Client: The site I want to bind is awkward. It is a helical surface near the chain's end where arginines sit close to glutamates and aspartates, with a tryptophan and a leucine between them. A binder has to pair with both signs of charge and still cover the greasy patch. The target is a HIT domain-containing protein from Alphaproteobacteria.
Target: MDRRLLDVSYPVVELETAVVRLWRDFTHPGRALLIPLAEVREIHDLEAEDYFLLMAELRRLSRVLARLYQADKMNLACFGNQVPWLHWHVIPRRRDDAQWPLSVWEELPDPSPVDDEVLAEHAERLHWALLDDDGEMS
Starting antibody Fv, VH then VL: VH: EVQLVESGGGLIQPGGSLRLSCVVSGFTRLRYVISWIRQAPGKGLEWVSVISYLDLAKYADSVKGRFTISRDSSQNTLYLQMNSLRAEDTAVYYCARGGRKDKAWGQGTLVTVSS VL: DIQMTQSPSPLSASVGDRVTITCQASQDIGIFVNWYQQKPGKAPKLLIHDNDLLAAGVPSRFSGSGSGTDFTFTISSLQPEDIATYYCQQDLNPRGTFGGGTKVEIK

Computed backbone of the complex, before any changes:
């Protein structure tokens, strides 16, 4: 896993096809990374079965984060211009957040880092919530 | 619909062991947490233990080290192994499925710890 | 562990009364409280999840409100079939601790 992703995030859990990590800066609390276990560059480089399983995990992560952080909207982004290995940002947005209605990459605010103790509490909450998927695979 | 059925309760002496079972049936996938919750006679509800579908488990301080939650490879049956039983473990034991909107409960099984 | 302190216990009221039960968490749990109804000899039944969302099939006379540490459960017009013990439960983390319960009786 690319060190640049590790340096900006805190571990949460390894799922069946991806690792979930929590973004260390709390400008948008609950911002997370979904990083496929398959180290590929593009979404179309995934085998079809891996693609479908990964998308199910992305959907689950989005649903869980939206509930935990009471999001008004979820932003999902997959770029790769700096870190070329396939990964998603999954970002709970609220109408009162620092950057609404802009993307989190526009008009960057001052950093809002939090202590590892706070990160650990949020990571454990997210970890257990991801292991209790109430979506019923509908 | 999902159904949970507990079994394995009974009368046991202090220091003894029992193994409770929770059989889950229905068409719903078992991607939920399952909890054991107990209720002593005439008392309130007390959370005992929880297990995720990936076998991560947690325990109440009152039972940690004595109770072990587990499941079989089919993931249709969950177990609560209760060792070093004490009188205060006397209760109806429920298993309950997690989830947000629809928390299904079994009917419970009675464990009585008495000389 | 997150402690849930529930009051009153017990509670007596007449049919048609507005009944209010409160629950206080020992730390901020956001909106993550559930409310259950339990009748004698029966398993608990979920009435409200996520503070104020009714579970399927639950009558609209039941409601919840609050956030943070202070939560309120209300029966707008008590019915004879509402005689039961009511429990709050924190749902912030998997340890799922319960309040002590409030037995509601008809006087």
């Amino acid at each position: 896993m690319d060190r640049r992703l590790l340096d900006v995030s805190y571990p949460v859990v390894e799922l069946e096809t991806a690792v979930v990590r929590l973004w260390r800066d709390f400008t948008h609390p609950g911002r997370a990374l979904l990083i496929p276990l398959a180290e590929v560059r593009e979404i179309h480089d995934l085998e079809a079965e891996d693609y479908f399983l990964l998308m199910a995990e992305l959907r689950r992560l989005s649903r869980v984060l939206a509930r935990l952080y009471q999001a008004d909207k979820m932003n999902l982004a997959c770029f790769g211009n700096q870190v070329p290995w396939l990964h998603w940002h999954v970002i709970p947005r609220r109408r009162d957040d620092a950057q609404w209605p802009l993307s989190v990459w526009e008009e960057l605010p001052d950093p809002s880092p939090v202590d590892d103790e706070v990160l650990a509490e949020h990571a454990e909450r997210l970890h257990w919530a991801l292991l209790d998927d109430d979506g019923e695979m509908s | 619909e999902v159904q949970l059925v507990e079994s394995g309760g009974g009368l046991i002496q202090p220091g003894g062991s029992l193994r409770l079972s929770c059989v889950v049936s229905g068409f719903t996938r078992l991607r939920y947490v399952i909890s054991w919750i107990r209720q002593a006679p005439g008392k309130g509800l007390e959370w005992v233990s929880v297990i995720s579908y990936l076998d991560l488990a947690k325990y109440a301080d009152s039972v940690k080290g004595r109770f072990t939650i587990s499941r079989d490879s089919s993931q249709n049956t969950l177990y609560l192994q209760m060792n070093s039983l004490r009188a205060e473990d006397t209760a109806v034991y429920y298993c309950a499925r997690g989830g947000r909107k629809d928390k299904a409960w079994g009917q419970g099984t009675l464990v009585t710890v008495s000389s | 562990d997150i402690q849930m302190t529930q009051s009153p216990s017990p509670l007596s009221a007449s049919v048609g009364d507005r009944v209010t039960i409160t629950c206080q968490a020992s730390q901020d749990i956001g909106i993550f409280v559930n409310w259950y109804q339990q009748k004698p000899g029966k398993a608990p039944k979920l009435l409200i999840h996520d503070n104020d969302l009714l579970a399927a099939g639950v009558p609209s006379r039941f409601s919840g409100s609050g956030s943070g540490t202070d939560f309120t459960f209300t029966i707008s017009s008590l019915q004879p079939e509402d005689i039961a013990t009511y429990y709050c439960q924190q749902d912030l983390n998997p340890r799922g601790t319960f309040g002590g319960g409030t037995k509601v009786e008809i006087k």

Consultant: Everything I can say about structure or binding here is a computed prediction; no assay stands behind it. Numbering runs sequentially along each chain. The incumbent is the best design so far, and each new design is compared with it.

Client: Start in CDR-L3 with VL p.Leu92Ile + VL p.Gly96Tyr. What happens?

Consultant: The modelled interaction gets stronger, so both edits carry forward. Ile92 keeps Leu92's packing against target Arg125. Gly96 had no steady contact, and Tyr96 only grazes target Asp132. Those contacts are too slight to explain the gain, and the two edits can't be separated.

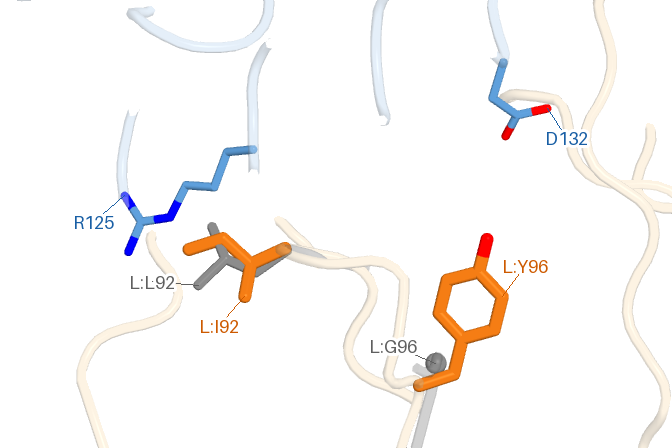
VL p.Leu92Ile and p.Gly96Tyr beside target Arg125 and Asp132, with old side chains gray, new ones orange and target residues blue. Here and below, any dashes link polar atoms that lie close in one sampled model; only those that persist from model to model count as bonds in the text.

Client: Next, VH p.Arg31Trp in CDR-H1 + VL p.Tyr96Phe in CDR-L3?

Consultant: This design is much less likely to bind, by the model, and the incumbent stays. Arg31 forms a salt bridge with target Glu16, though it also sits near the like-charged Arg60. Tyr96 makes only light contact with Asp132. The model finds no dependable placement for the new pair. Losing a positive charge beside Glu16 may contribute, since tryptophan cannot replace it.

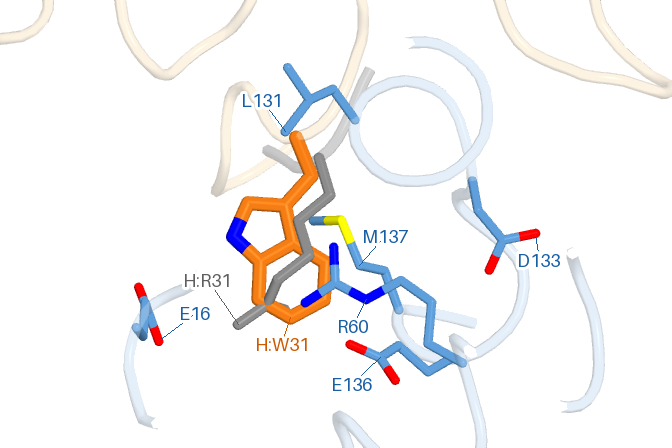
VH p.Arg31Trp near target Glu16, Arg60, Leu131, Asp133, Glu136 and Met137.

Client: And VH p.Lys101His in CDR-H3 + VL p.Ile31Thr in CDR-L1 + VL p.Ile92Gln in CDR-L3?

Consultant: Together they are predicted to be very harmful, and none is kept. In the incumbent, Lys101 lightly touches target Ser138, Ile31 rests on Gln70 and Ile92 covers part of Arg125. The new complex has no trustworthy modelled pose, so its replacement contacts are unknown. Two nonpolar light-chain side chains become polar, which may weaken packing, but the blame can't be divided.

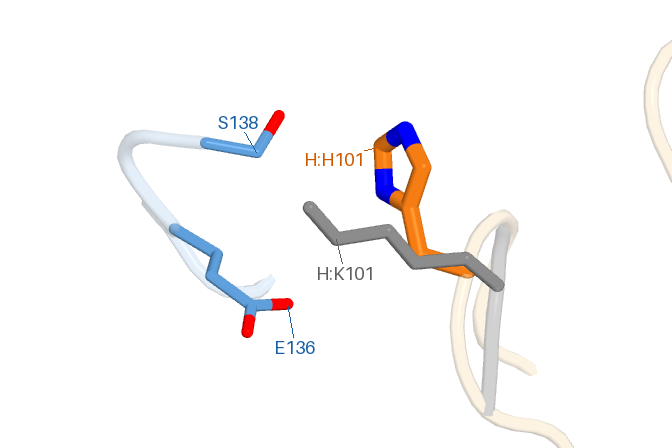
VH p.Lys101His laid onto the incumbent's pose, near target Glu136 and Ser138.

Client: What about VH p.Tyr53Arg in CDR-H2 + VH p.Gly99Ile in CDR-H3 + VL p.Ile31Val in CDR-L1?

Consultant: The modelled interaction gets far weaker, so the incumbent is unchanged. Tyr53 hydrogen-bonds to target Glu16 and Arg60 and packs against Leu131. Gly99 offers a backbone hydrogen bond to Asp132, and Ile31 lies on Gln70. No reliable arrangement emerges after the edits. Arg53 would bring a second positive charge towards Arg60, a plausible cost, though the other edits may matter too.

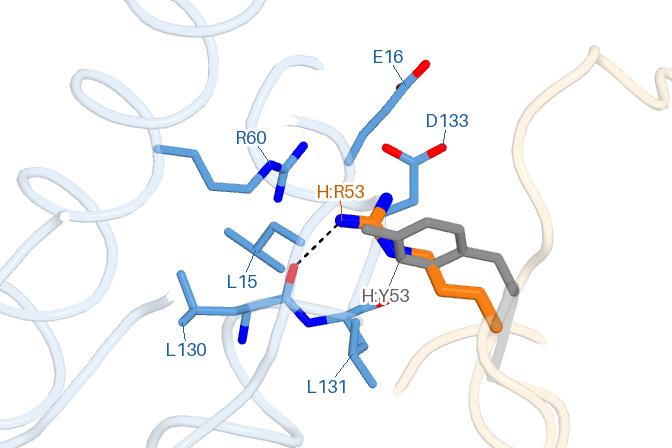
VH p.Tyr53Arg near target Leu15, Glu16, Arg60, Leu130, Leu131 and Asp133.

Client: Then three light-chain edits: VL p.Ile31Arg in CDR-L1, with VL p.Ile92Glu + VL p.Pro94Gln in CDR-L3?

Consultant: By the model, this design is far less likely to bind, and all three are dropped. They replace Ile31 on target Gln70, Ile92 on Arg125 and Pro94 on Trp128, and the model cannot place the result with confidence. Glu92 has the right charge for Arg125, yet that doesn't rescue the design. Swapping three nonpolar side chains for polar or charged ones probably costs packing.

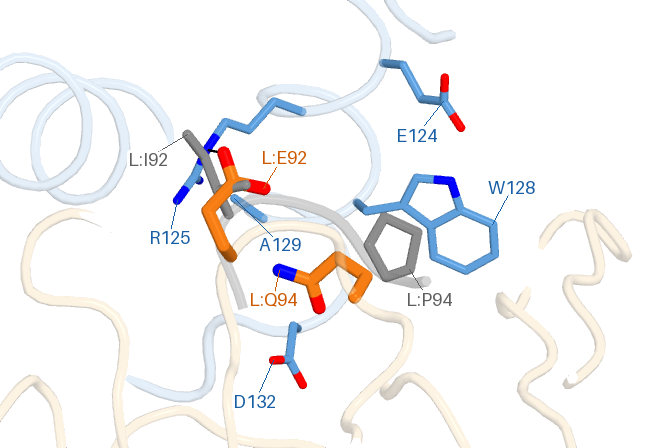
VL p.Pro94Gln and p.Ile92Glu near target Glu124, Arg125, Trp128, Ala129 and Asp132.

Client: Now CDR-H2: VH p.Leu54Lys + VH p.Ala57Thr?

Consultant: This pair is predicted to be helpful and becomes part of the incumbent. Leu54 packed on target Leu131; Lys54 keeps that contact and adds a salt bridge with Glu16. Arg31's own bridge to Glu16 disappears, so the acid changes partner. Residue 57 only brushes Trp128 before and after. Lysine's mix of a long carbon chain and a positive charge likely suits this spot, though Thr57 isn't tested alone.

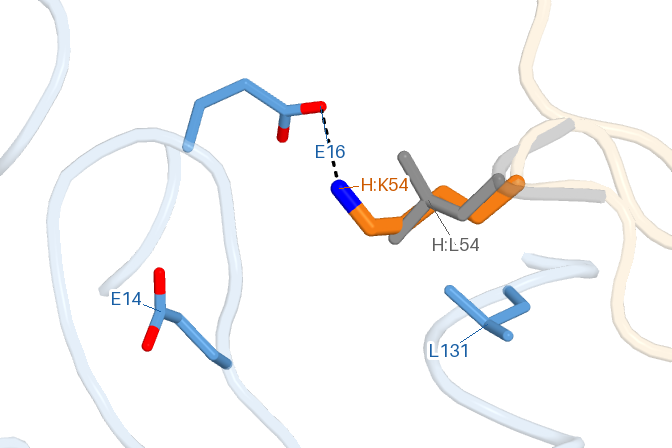
VH p.Leu54Lys near target Glu14, Glu16 and Leu131.

Client: How about VH p.Lys58Arg in CDR-H2 + VL p.Asp50Tyr in CDR-L2?

Consultant: The modelled interaction gets weaker, so the incumbent holds. Arg58 preserves Lys58's salt bridge with target Glu124 and its packing on Trp128. Asp50 is different: its salt bridge with Arg67 gives way to a hydrogen bond and packing from Tyr50. Losing that opposite charge is a likely cost. Contacts also shift around VH residues 31 to 33, so the result isn't cleanly assigned.

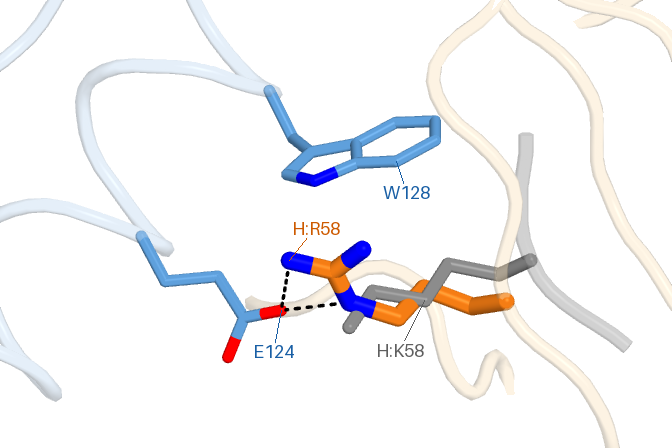
VH p.Lys58Arg near target Glu124 and Trp128.

Client: And VH p.Arg100Asn in CDR-H3 + VL p.Asp91Tyr in CDR-L3?

Consultant: It is less likely to bind, by the model, and neither edit is kept. Arg100 packs on target Arg67 despite their like charges, while Asp91 forms a salt bridge with that same arginine. Asn100 makes only faint contact with Arg67, Asp132 and Asp134, and Tyr91 scarcely reaches Arg67. Removing the aspartate's negative charge probably hurts, but Asn100 may share the loss.

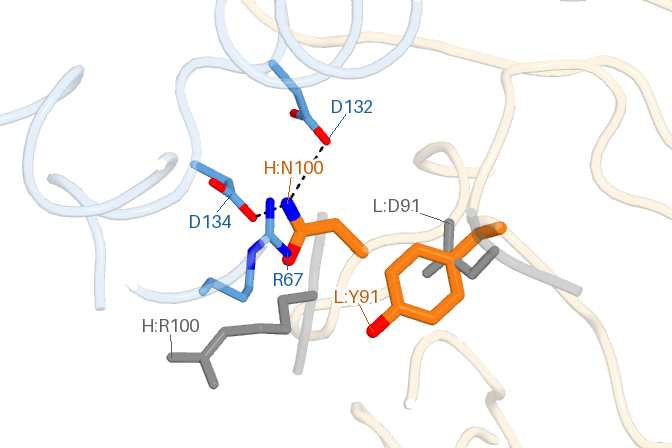
VH p.Arg100Asn and VL p.Asp91Tyr near target Arg67, Asp132 and Asp134.

Client: Consider three heavy-chain edits: VH p.Val33Asn in CDR-H1, VH p.Leu56Glu in CDR-H2 and VH p.Gly99Arg in CDR-H3.

Consultant: The modelled interaction gets stronger, and the incumbent takes up all three. Asn33 keeps Val33's packing on target Trp128 and Asp132, plus the backbone hydrogen bond to Asp132. Leu56 packed on His127, Trp128 and Leu131; Glu56 stays against Trp128 and hydrogen-bonds to His127. Gly99's backbone bond to Asp132 is replaced by packing from Arg99. A positive side chain near the acidic stretch may help, but no single edit earns the credit.

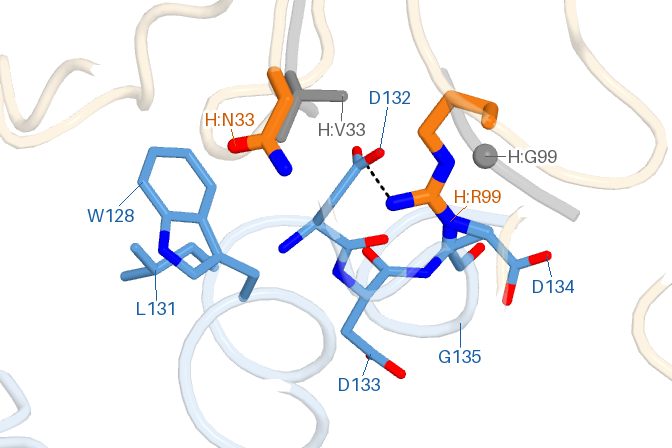
VH p.Val33Asn and p.Gly99Arg near target Trp128, Leu131, Asp132, Asp133, Asp134 and Gly135.

Client: What if CDR-H1 takes VH p.Arg29Leu + VH p.Asn33Gln, and CDR-L3 takes VL p.Pro94Leu?

Consultant: That is predicted to be severely harmful, so the incumbent remains. Arg29's side chain hydrogen-bonds to the backbone of target Asp133 and packs on Asp134. Asn33 contacts Trp128 and Asp132, and Pro94 covers Trp128. No convincing pose survives the edits. Leu29 gives up a positive charge beside aspartates, a reasonable suspect. Leu94 is still nonpolar, so greasiness alone doesn't settle what residue 94 needs.

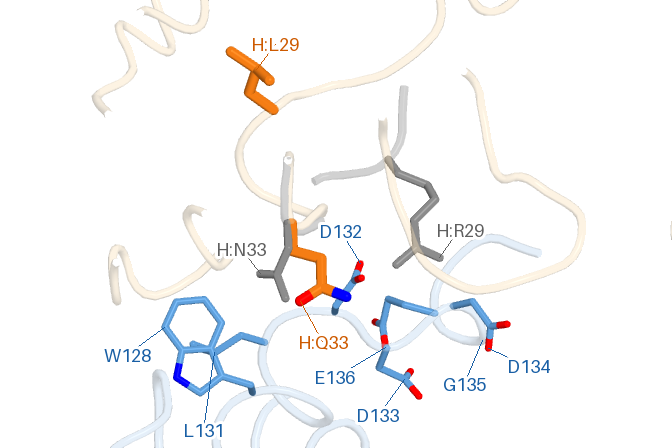
VH p.Arg29Leu and p.Asn33Gln laid onto the incumbent's pose, near target Trp128, Leu131, Asp132, Asp133, Asp134, Gly135 and Glu136.

Client: Try VH p.Asn33Lys in CDR-H1 + VH p.Val50Phe in CDR-H2.

Consultant: By the model, binding becomes much less likely, and both edits are discarded. Asn33 touches target Trp128 and Asp132, and Val50 packs on Trp128. With the edits, the model commits to no clear placement. Both new side chains are larger, so crowding is possible. Lys33's attraction to Asp132 evidently isn't enough to save this combination.

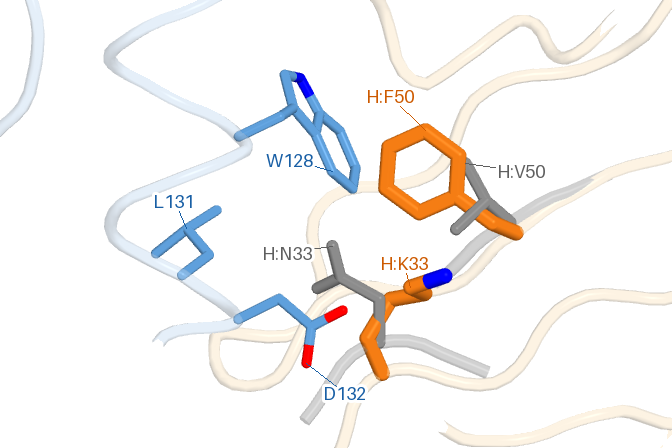
VH p.Asn33Lys and p.Val50Phe laid onto the incumbent's pose, near target Trp128, Leu131 and Asp132.

Client: And VH p.Tyr53Leu in CDR-H2 + VL p.Ile92Pro in CDR-L3?

Consultant: The modelled interaction gets far weaker; the incumbent stands. Leu53 keeps Tyr53's packing on target Leu131 but loses its hydrogen bond and packing with Glu16. Pro92 still packs on Arg125. Elsewhere, Arg100 loses a salt bridge with Asp134. Leucine's lack of a polar group probably matters at 53, although Pro92 could also contribute.

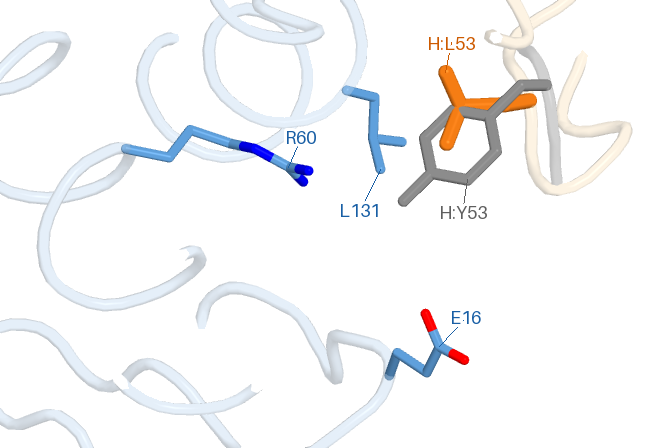
VH p.Tyr53Leu near target Glu16, Arg60 and Leu131.

Client: Next, VH p.Lys54Phe in CDR-H2 + VL p.Ile31Ser in CDR-L1?

Consultant: This pairing is predicted to be strongly harmful and is not adopted. Here Lys54's side chain hydrogen-bonds to the backbone of target Glu14 and packs on Leu131, while Ile31 sits on Gln70. The edited complex has no pose worth trusting. Phe54 could offer greasy contact but no positive charge for this acidic edge, a likely drawback. Ser31 may add to the damage.

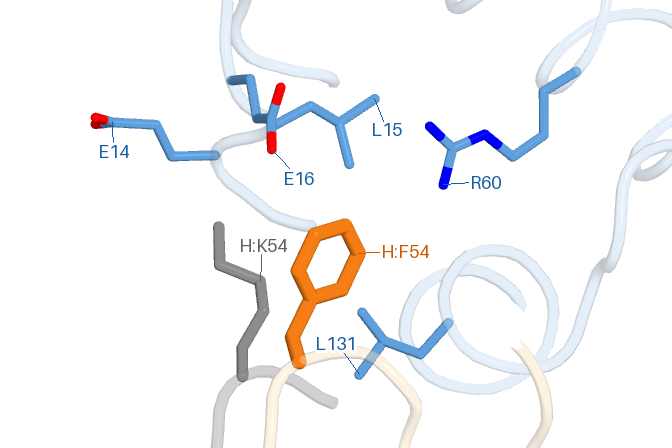
VH p.Lys54Phe near target Glu14, Leu15, Glu16, Arg60 and Leu131.

Client: What about VH p.Arg31Met in CDR-H1 + VL p.Pro94Asp in CDR-L3?

Consultant: It is far less likely to bind, by the model, and the incumbent is untouched. Arg31 now bridges to target Glu136, still near Arg60, and Pro94 packs on Trp128. Neither replacement has a dependable modelled position. Met31 cannot supply the lost positive charge, which may be part of the problem; Asp94's share is unresolved.

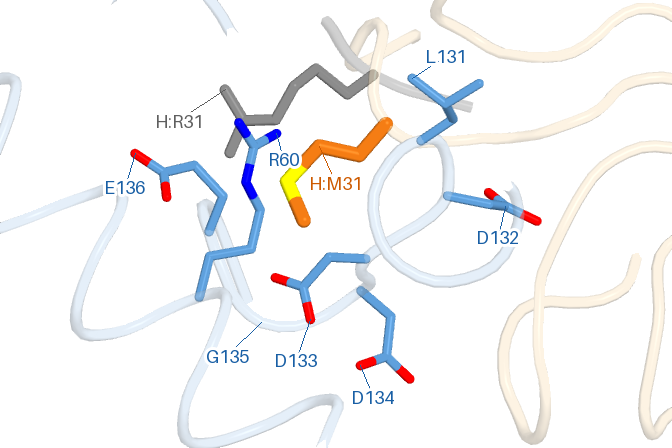
VH p.Arg31Met laid onto the incumbent's pose, near target Arg60, Leu131, Asp132, Asp133, Asp134, Gly135 and Glu136.

Client: Then VH p.Thr28Asn in CDR-H1 + VL p.Asn93Lys in CDR-L3?

Consultant: These edits are predicted to be helpful, and both join the incumbent. Residue 28 has no steady contact either way. Asn93 had none, but Lys93 forms salt bridges with target Glu121 and Glu124 and packs along them and Arg125. Asn33 loses its contacts with Trp128 and Asp132, so the gain comes with a trade. Lysine's charge beside two glutamates is the likeliest reason.

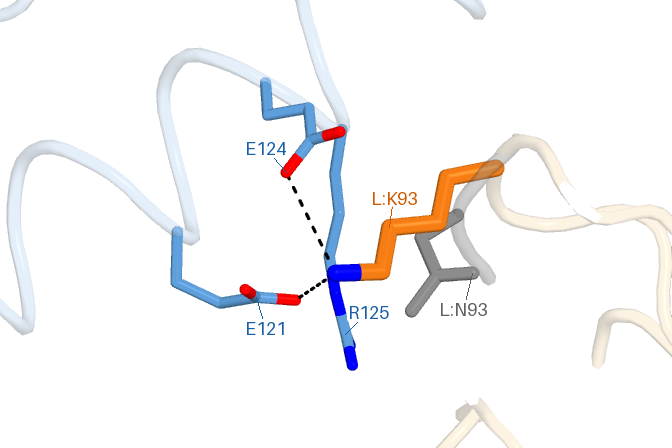
VL p.Asn93Lys near target Glu121, Glu124 and Arg125.

Client: Consider VH p.Tyr53Arg in CDR-H2 again, now with VL p.Gly30Ser in CDR-L1.

Consultant: The modelled interaction gets weaker, and neither edit is accepted. Arg53 still packs on target Leu131 and its side chain reaches backbone at Leu131 and Asp133, but Tyr53's hydrogen bonds to Glu16 and Arg60 are gone. Arg31 and Lys54 also lose their salt bridges with Glu16. Ser30 gains a hydrogen bond to Gln70. Arg53's like charge near Arg60 is a probable cost.

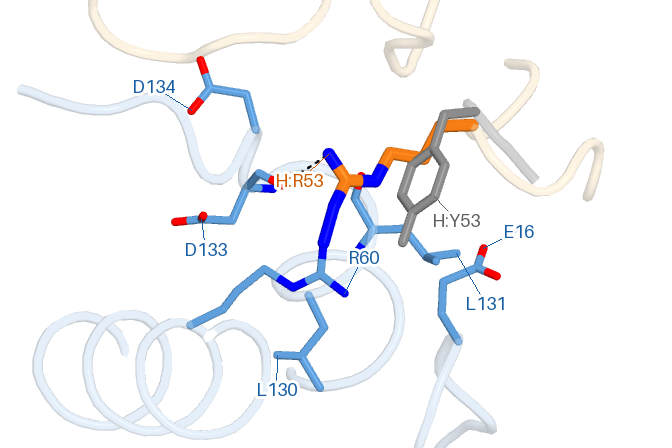
VH p.Tyr53Arg near target Glu16, Arg60, Leu130, Leu131, Asp133 and Asp134.

Client: And VH p.Ser52Asn in CDR-H2 + the same VL p.Gly30Ser?

Consultant: The pair looks harmless: predicted binding is about the same, so the incumbent is kept. Asn52 retains Ser52's packing on target Trp128 and Leu131, and Ser30 only skims Leu68 and Gln70. Similar contacts fit a similar outcome. Because Gly30Ser is tolerated here, it looks less suspect in the preceding design, though the partners differ.

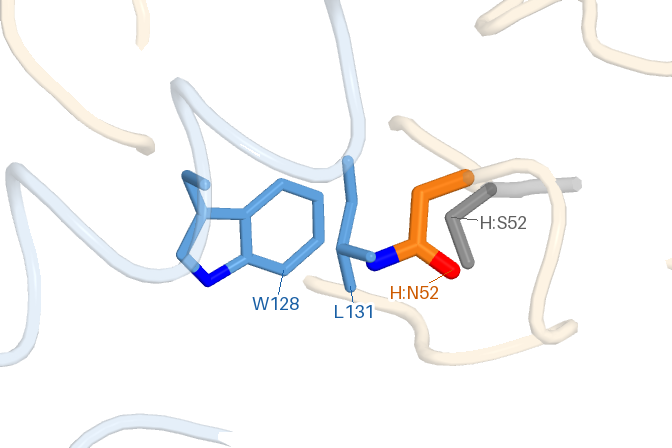
VH p.Ser52Asn near target Trp128 and Leu131.

Client: Which design comes out best overall?

Consultant: The incumbent with Asn28 and Lys93 does. It also carries VH Asn33, Lys54, Glu56, Thr57 and Arg99, and VL Ile92 and Tyr96. It is predicted to be far more likely to bind than the starting design, with moderate confidence in its interface.
Final design, VH then VL: VH: EVQLVESGGGLIQPGGSLRLSCVVSGFNRLRYNISWIRQAPGKGLEWVSVISYKDETKYADSVKGRFTISRDSSQNTLYLQMNSLRAEDTAVYYCARGRRKDKAWGQGTLVTVSS VL: DIQMTQSPSPLSASVGDRVTITCQASQDIGIFVNWYQQKPGKAPKLLIHDNDLLAAGVPSRFSGSGSGTDFTFTISSLQPEDIATYYCQQDIKPRYTFGGGTKVEIK

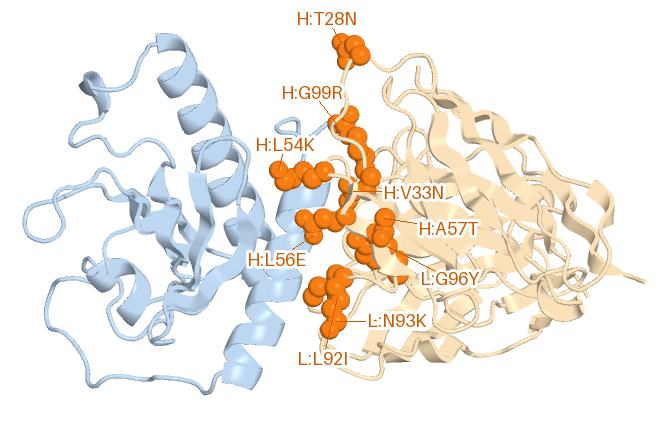
The whole final complex, with the target pale blue, the binder pale orange and the side chains that differ from the start shown as orange spheres.

Client: So what does this target want from a binder?

Consultant: The predictions favor matching each charge locally. On VH, keep positive side chains at 31 and 54 facing target Glu16, and Arg99 near Asp134. On VL, put lysine at 93 for Glu121 and Glu124, and keep aspartates at 50 and 91 for Arg67.

Around Trp128 and Leu131, they favor VH Val50, a small polar residue at 52, and Lys58, with Glu56 also reaching His127. VH Tyr53 deserves protection: it combines packing with hydrogen bonds, and designs with arginine or leucine there all fare worse.

On VL, keep Ile31 over Gln70, leucine or isoleucine at 92 by Arg125, and Pro94 on Trp128. Every other replacement tried at these three positions sits in a much weaker design, but always alongside other edits, so the individual costs remain uncertain.

Avoid stripping charge from VH 31 or 54, adding positive charge beside Arg60, or enlarging VH 33 and 50 together. And don't expect a matching charge to be sufficient: VL Glu92 beside Arg125 shows that it may not be.